Student: What is the target, and where does the binder sit?

Tutor: It is a DUF3885 domain-containing protein from Listeriaceae, possibly just one domain of it. A 70-residue minibinder covers a site built from helices, strands and loops, with charged and hydrophobic side chains intermixed. All structures and outcomes here are computed predictions, not measurements.

Student: The target sequence is: MSKSFETYFSHNFGKLQLEPPLFYHAPVGIRFELGDPAEMDEEIYFKRVNYRAKRLFQEIFEPSDLIYLVVDKDTDSIRRYLKNKNLKYSLSMDSNSRIILKCKIEDLRCIRMLQAILNVDLIRKPRLRGQCWFINTRTNIIFHAYDDRGLDIVGNEASLLRSLYTQYQDWILDYDRAQIDHYFIE

The starting binder, our current lead, is: MSEEQVKRVKEILKRMAESGEPFYLWMNKGLFTPDEIKFVRFVHRRDKSLNEKVGVENFDELAAEYLARL

Predicted starting complex, target first:
């Protein structure tokens, strides 16, 4: 059981549950659209999905950032994405059978891991089925990619997400735009 | 893709939604022909809320749109 994770998470997020869609229950957040629903060319569709997801991930994380990686029950093994073989000894499990890993971003093959998550519904390989949450302990920002269509970036402090909101206006999911705007428009 | 295939896909997607099983499991069950897979992807990507893996709410409208493109 990861007692340090549970202490960290309850302190910063209270009783928030790591469940999709995270946006509706988090203190503040932004939902981003990845894939273009009007795009009929699969290669063009795939290129936008990967470009947007990688760009947003790199906005949230620096290589030296210390994170919690949370891997849901029944998720595929993440061991191929660990750069350091000793990290397998740092894996712990919570009471819900989720795997918890505290590491630096640079300890993971993060971009390959992200691509594997997005590949699942695109029928591309490799695949990482299940749910993974990347939690930045420096900023208390949670990154969660649902699938090729979109992702949530949530936090506990709007000021830390404002630059992202301002820079990526065109990528914000229209469905939830009004609620998202409410968080950031003073 | 025929109107009979559209009706068949609709029934399968309703069962998928009721089951709560992941979308990729249903795509791998061998229930869809290649043409039906293209249609299912079209429907899936047009769920505006992203809260559902496959949108059943707008199915008849999306099916009409898809067939008009054939």
């Amino acid at each position: 059981m990861s007692k340090s994770f549970e202490t960290y998470f309850s302190h910063n997020f209270g009783k928030l549950q790591l469940e999709p869609p995270l946006f509706y229950h988090a203190p503040v957040g932004i939902r981003f659209e990845l894939g273009d629903p009007a795009e009929m060319d699969e290669e063009i569709y795939f290129k936008r999905v990967n470009y947007r997801a990688k760009r947003l991930f790199q906005e949230i994380f620096e290589p030296s950032d210390l994170i919690y990686l949370v891997v849901d029950k029944d998720t595929d093994s993440i061991r191929r994405y660990l750069k350091n073989k000793n990290l397998k000894y740092s894996l712990s499990m919570d009471s819900n059978s989720r795997i918890i890993l505290k590491c630096k971003i640079e300890d993971l093959r993060c971009i390959r891991m992200l691509q594997a998550i997005l590949n699942v519904d695109l029928i591309r390989k490799p695949r990482l089925r299940g749910q993974c949450w990347f939690i930045n302990t420096r900023t208390n920002i949670i990154f969660h990619a649902y699938d090729d269509r979109g992702l949530d970036i949530v936090g506990n402090e709007a000021s830390l997400l404002r630059s992202l909101y301002t820079q990526y206006q065109d990528w914000i999911l229209d469905y939830d735009r009004a609620q998202i705007d409410h968080y950031f428009i003073e | 893709m025929s109107e009979e295939q559209v009706k068949r896909v609709k029934e399968i997607l309703k069962r998928m939604a009721e089951s709560g099983e992941p979308f990729y499991l249903w795509m791998n069950k061998g229930l869809f022909t290649p043409d039906e897979i293209k249609f299912v992807r079209f429907v899936h990507r047009r769920d505006k809320s992203l809260n559902e893996k496959v949108g059943v709410e707008n199915f008849d409208e999306l099916a009409a749109e898809y067939l008009a493109r054939l």

Does R45Y strengthen predicted binding?

Tutor: No, predicted binding gets much weaker. Arg45, in binder helix 3, forms a salt bridge with target Glu42 and rests against target Tyr45. With tyrosine, the complex has no reliable pose, so new contacts cannot be assigned. Losing the positive charge probably contributes.

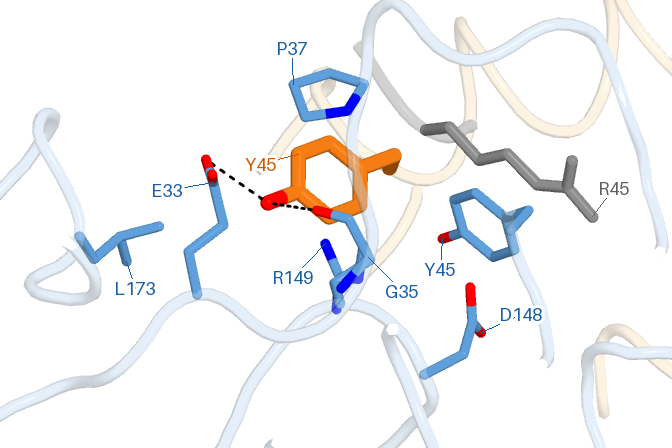
R45Y near target Pro37, Tyr45 and Arg149, with the old side chain gray, the new one orange and target residues blue. Each close-up shows one of several predicted models, with close polar atoms joined by dashes; some don't hold up in repeat predictions, and the text doesn't count them.

Student: True or false: with F39L, the binder is predicted to bind less well than the current lead.

Tutor: False; it is predicted to bind better, and becomes the current lead. Neither phenylalanine nor leucine at this helix 3 position touches the target consistently, so contacts don't explain the gain.

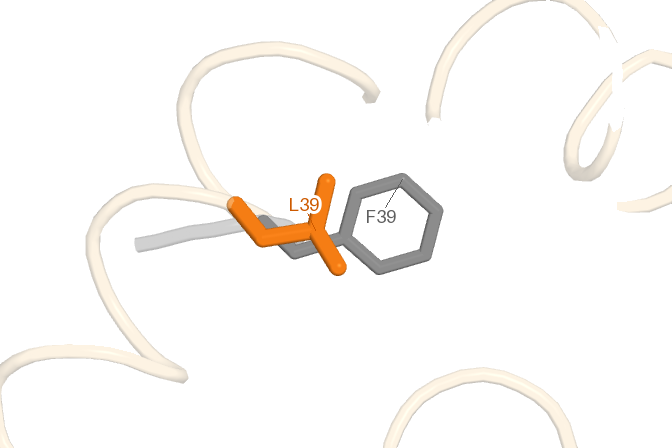
F39L, with no target residue near enough to draw.

Student: Does the D47N variant represent an improvement?

Tutor: No, a predicted regression. Asp47, in the binder loop after helix 3, forms a salt bridge with target Arg149, whereas neutral asparagine makes a backbone hydrogen bond to it. Binder Lys48 and Leu50 gain packing, but Arg41, His44 and Arg46 lose hydrogen bonds. A negative charge may suit this neighborhood.

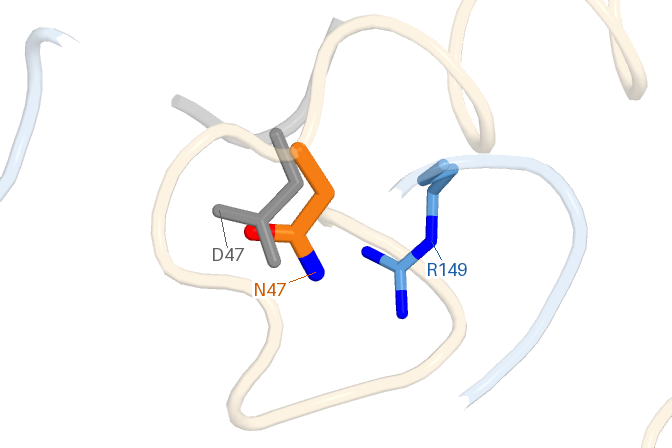
D47N beside target Arg149.

Student: Is the E52Y variant predicted to bind more strongly?

Tutor: No, it appears to bind more weakly. Binder loop residue Glu52 makes a backbone hydrogen bond to target Arg149. Tyrosine instead lies against target Pro20 and Gln131, hydrogen bonding to the latter. These new partners apparently don't repay the lost bond or charge.

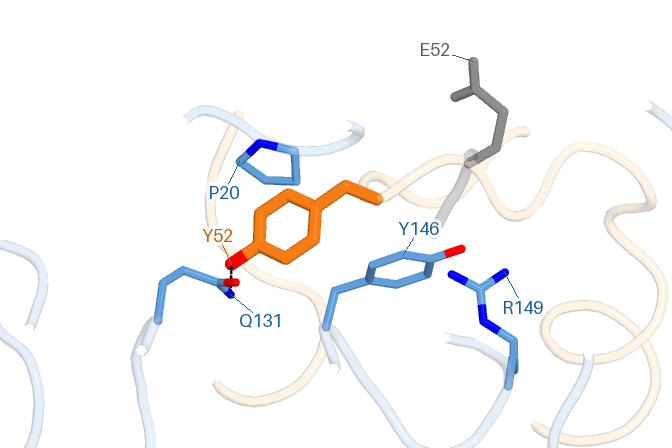
E52Y with target Pro20, Gln131, Tyr146 and Arg149, the old binder overlaid on the new pose.

Student: Does L50F strengthen binding?

Tutor: No, predicted binding gets weaker. Leu50, in the same binder loop, nestles against target Tyr146, Arg149 and Leu173. Phenylalanine keeps these, adding contact with target Gly150 and a backbone hydrogen bond to Arg149, while binder Lys48 reaches target Tyr175. Despite the extra contacts, the rigid ring may fit less comfortably.

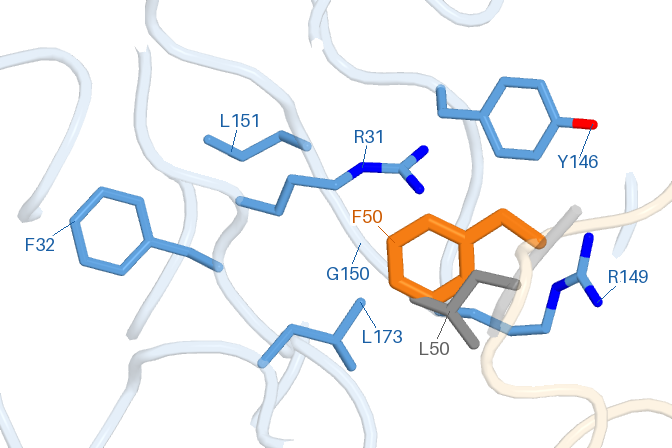
L50F among target Tyr146, Arg149, Gly150 and Leu173.

Student: True or false: N28T leaves the binder with weaker predicted binding than the current lead.

Tutor: False; predicted binding is stronger, and N28T joins F39L in the current lead. Asn28, in binder helix 2, only grazes target Ile123 and Arg127. Threonine settles against Ile123, plausibly because its methyl group suits that hydrophobic side chain better than an amide does.

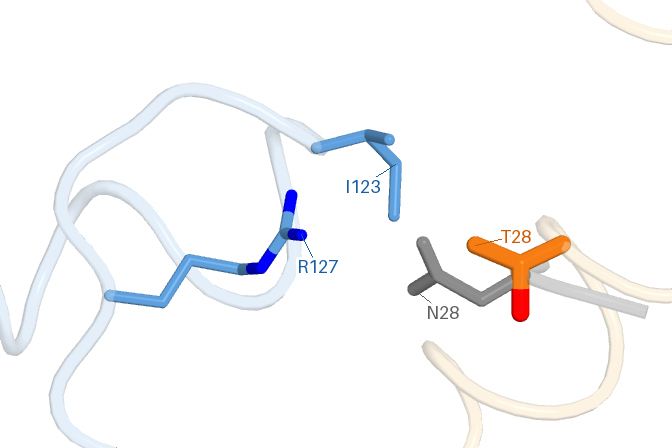
N28T near target Ile123 and Arg127.

Student: Is M27L an improvement?

Tutor: No, a large predicted regression. In binder helix 2, methionine and leucine both contact target Ile123. Binder Arg45 gains packing with target Pro37, while binder Arg41 loses it with target Glu42. That hardly explains the size of the drop, though flexible methionine may fit where branched leucine cannot.

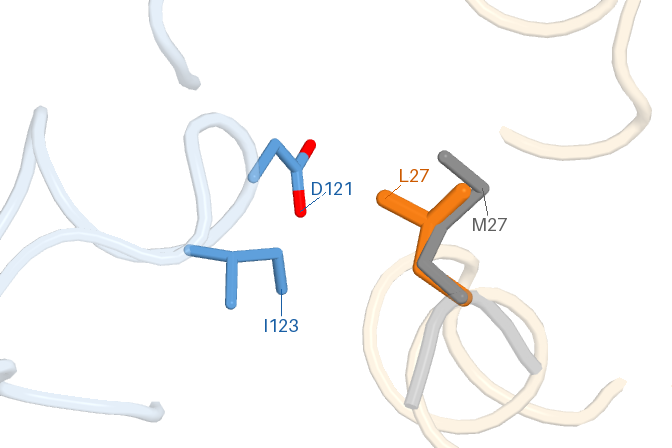
M27L near target Asp121 and Ile123.

Student: Is V40A predicted to bind more strongly?

Tutor: No, it appears to bind far more weakly. Neither side chain at this helix 3 position has a lasting target contact. Yet binder Met27 leaves target Ile123, and binder Arg41 loses its packing with target Glu42 and its hydrogen bond to the Leu122 backbone, although binder Lys48 gains target Tyr175. Valine's bulk may hold the binder's helices in position.

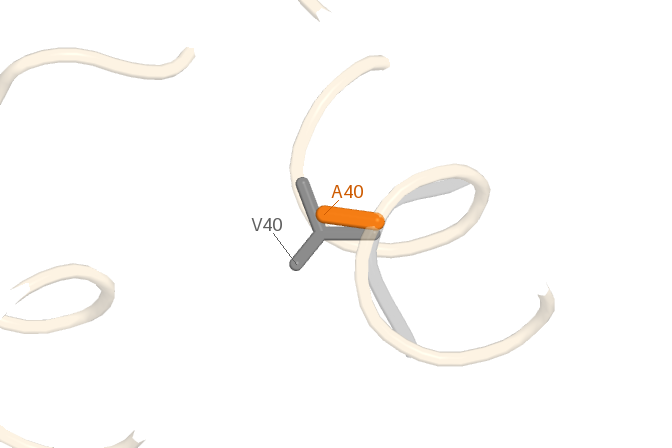
V40A, with no target residue within drawing range.

Student: Does S49T strengthen binding?

Tutor: No, predicted binding weakens. Like Ser49, threonine in this binder loop makes a backbone hydrogen bond to target Arg31 and leans on target Tyr175. But binder Arg41, Leu50 and Asn51 lose hydrogen bonds to target Leu122, Arg149 and Tyr24, respectively. The added methyl may distort the loop.

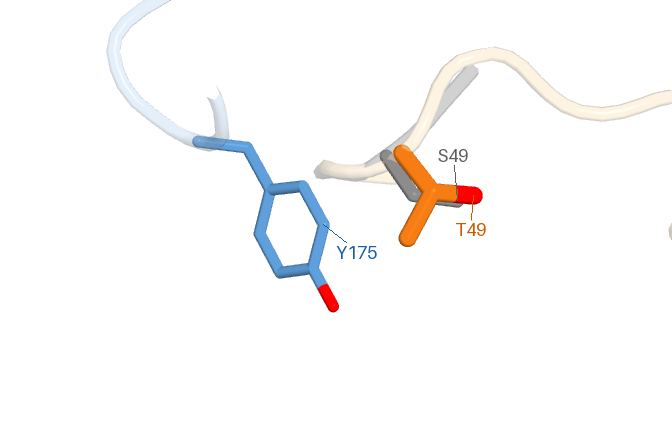
S49T beside target Tyr175.

Student: True or false: with S49F, predicted binding falls below the current lead's.

Tutor: True, it is predicted to bind much less well. Phenylalanine still meets target Tyr175, but the backbone bond to target Arg31 disappears, along with those that threonine loses. The ring is probably too bulky for this loop arrangement.

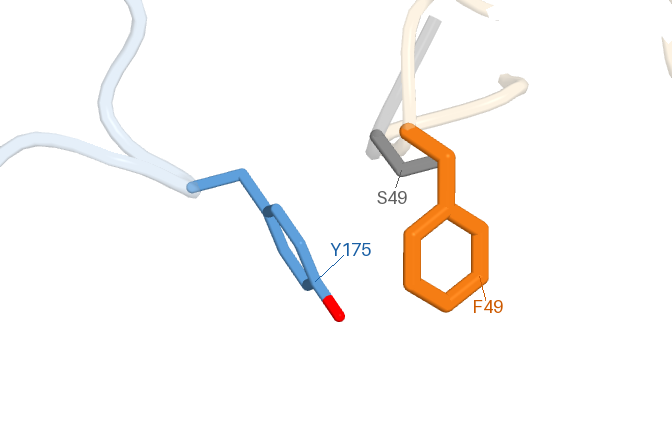
S49F beside target Tyr175.

Student: Does the R69M variant improve binding?

Tutor: No, the prediction is a regression. Arg69, in binder helix 4, hydrogen bonds to the backbone of target Ala38. Methionine cannot donate that bond and lies against target Met40 instead, while binder Arg41 loses its bond to target Leu122. The hydrophobic contact seems a poor exchange.

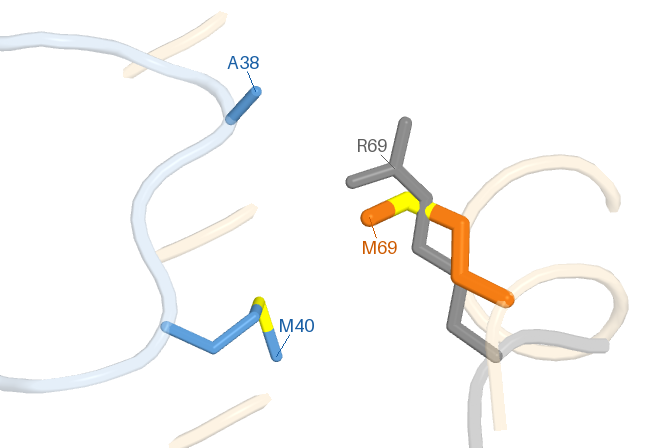
R69M near target Ala38 and Met40.

Student: Is the S49G variant predicted to bind more strongly?

Tutor: No, it appears to bind much more weakly. Glycine keeps the backbone bond to target Arg31 but gives up target Tyr175, which binder Lys48 picks up. Binder Asn51 trades its hydrogen bonds to target Tyr24 and Arg31 for a backbone bond to Arg149, and binder Thr28 leaves target Ile123. Serine may be small enough to fit while restraining the loop more than glycine does.

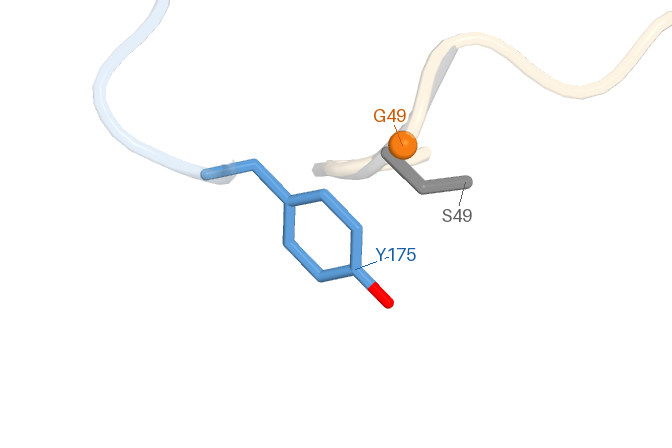
S49G beside target Tyr175.

Student: Does F23H strengthen binding?

Tutor: No, predicted binding gets weaker. Phe23, in binder helix 2, rests against target Asp121, and histidine replaces that packing with a hydrogen bond. Other contacts shuffle: binder Thr28 moves from target Ile123 to Arg129, and binder Glu52 loses its backbone bond to target Arg149. The polar ring may seat the helix differently.

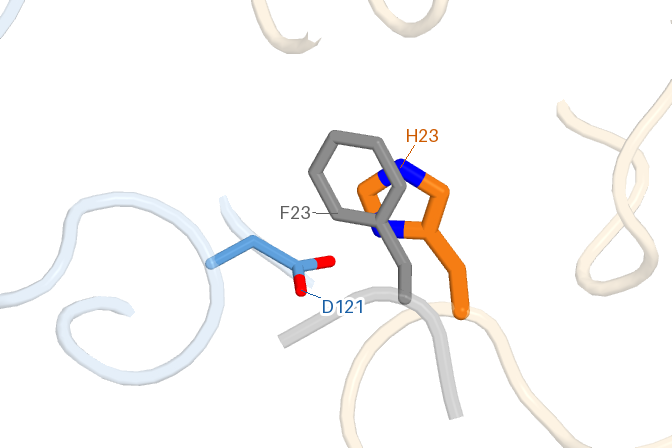
F23H beside target Asp121.

Student: True or false: F23W lowers predicted binding relative to the current lead.

Tutor: True, and by a large margin. Tryptophan keeps the packing against target Asp121 and adds a hydrogen bond to it. However, binder Met27 and Thr28 both leave target Ile123, and binder Arg41 stops packing against target Glu42. As with histidine, bonding to Asp121 seems to come at the neighbors' expense.

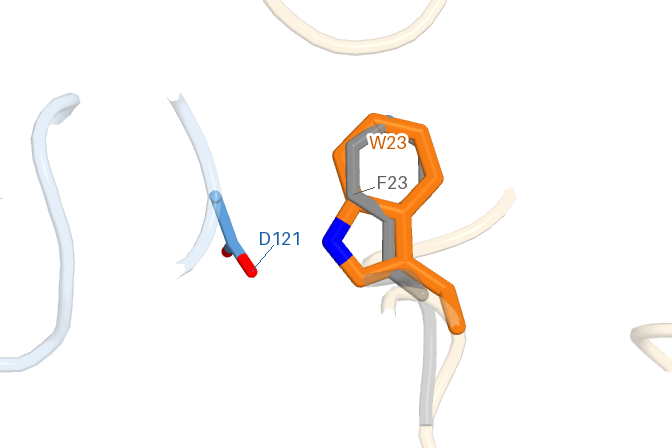
F23W beside target Asp121.

Student: Does L50I represent an improvement?

Tutor: No, a predicted regression. Isoleucine retains leucine's partners and also touches target Arg31 and Gly150, but lacks the backbone hydrogen bond to target Arg149 that Leu50 makes in the current lead. Phenylalanine has that bond and also fares worse, so leucine's shape is the likelier common explanation.

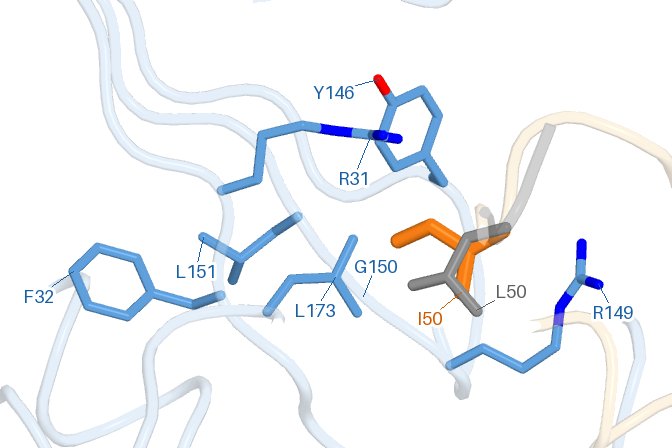
L50I among target Arg31, Tyr146, Arg149, Gly150 and Leu173.

Student: Is the D47E variant predicted to bind more strongly?

Tutor: Yes, it appears to bind more strongly, and becomes the current lead. Glutamate only brushes target Arg149, giving up aspartate's salt bridge. Binder Asn51 gains packing against target Tyr24, while binder Leu50 loses its backbone bond to Arg149. The contacts don't clearly explain the gain. Taken with D47N, it suggests that negative charge here matters more than the salt bridge itself.

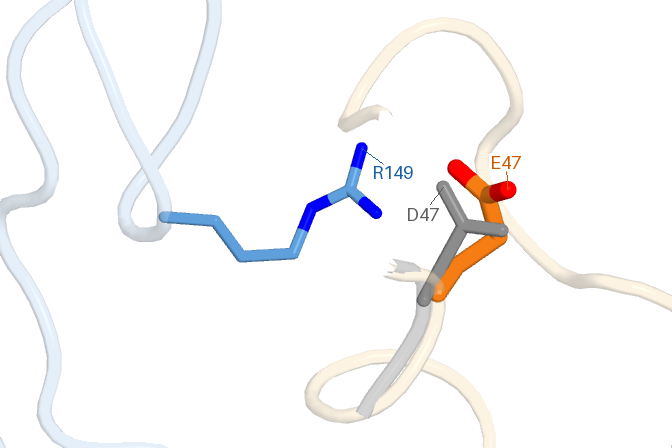
D47E beside target Arg149.

Student: Which design is best overall?

Tutor: The one carrying N28T/F39L/D47E, with a confidently modelled interface and far better predicted binding than the start. Its sequence is: MSEEQVKRVKEILKRMAESGEPFYLWMTKGLFTPDEIKLVRFVHRREKSLNEKVGVENFDELAAEYLARL

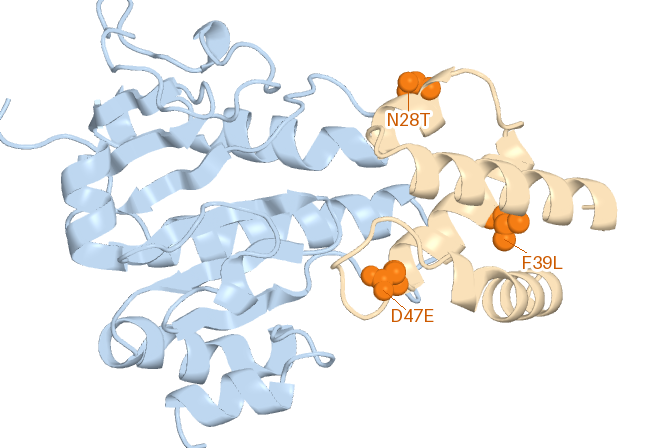
The whole final complex, with the target pale blue, the binder pale orange and the side chains changed by N28T/F39L/D47E as orange spheres.

Student: So what does this target want from a binder?

Tutor: In binder helix 2, the predictions favor phenylalanine at 23 against target Asp121, and methionine at 27 and threonine at 28 against target Ile123. In helix 3, they favor arginine at 45 facing target Glu42, supported by leucine at 39 and valine at 40 away from the interface. In the following loop, they favor glutamate at 47 and 52 near target Arg149, small serine at 49 by target Tyr175, and leucine at 50 against target Tyr146 and Leu173. Arginine is preferred to methionine at 69.

Binder Tyr24, Arg41, Phe42, His44, Arg46, Asn51 and Lys53 also carry the modelled interface, though no variant tests them. Among these, Asn51 hydrogen bonds to target Tyr24 and Arg31, and Lys53 pairs with target Asp121 and Asp147 despite lying near the like charge of Arg149.

The predictions argue against removing the charges at 45, 47 and 52, placing large rings at 49 and 50, or trimming the side chains at 40 and 49. Above all, they disfavor gaining a local contact at the cost of the fit around it.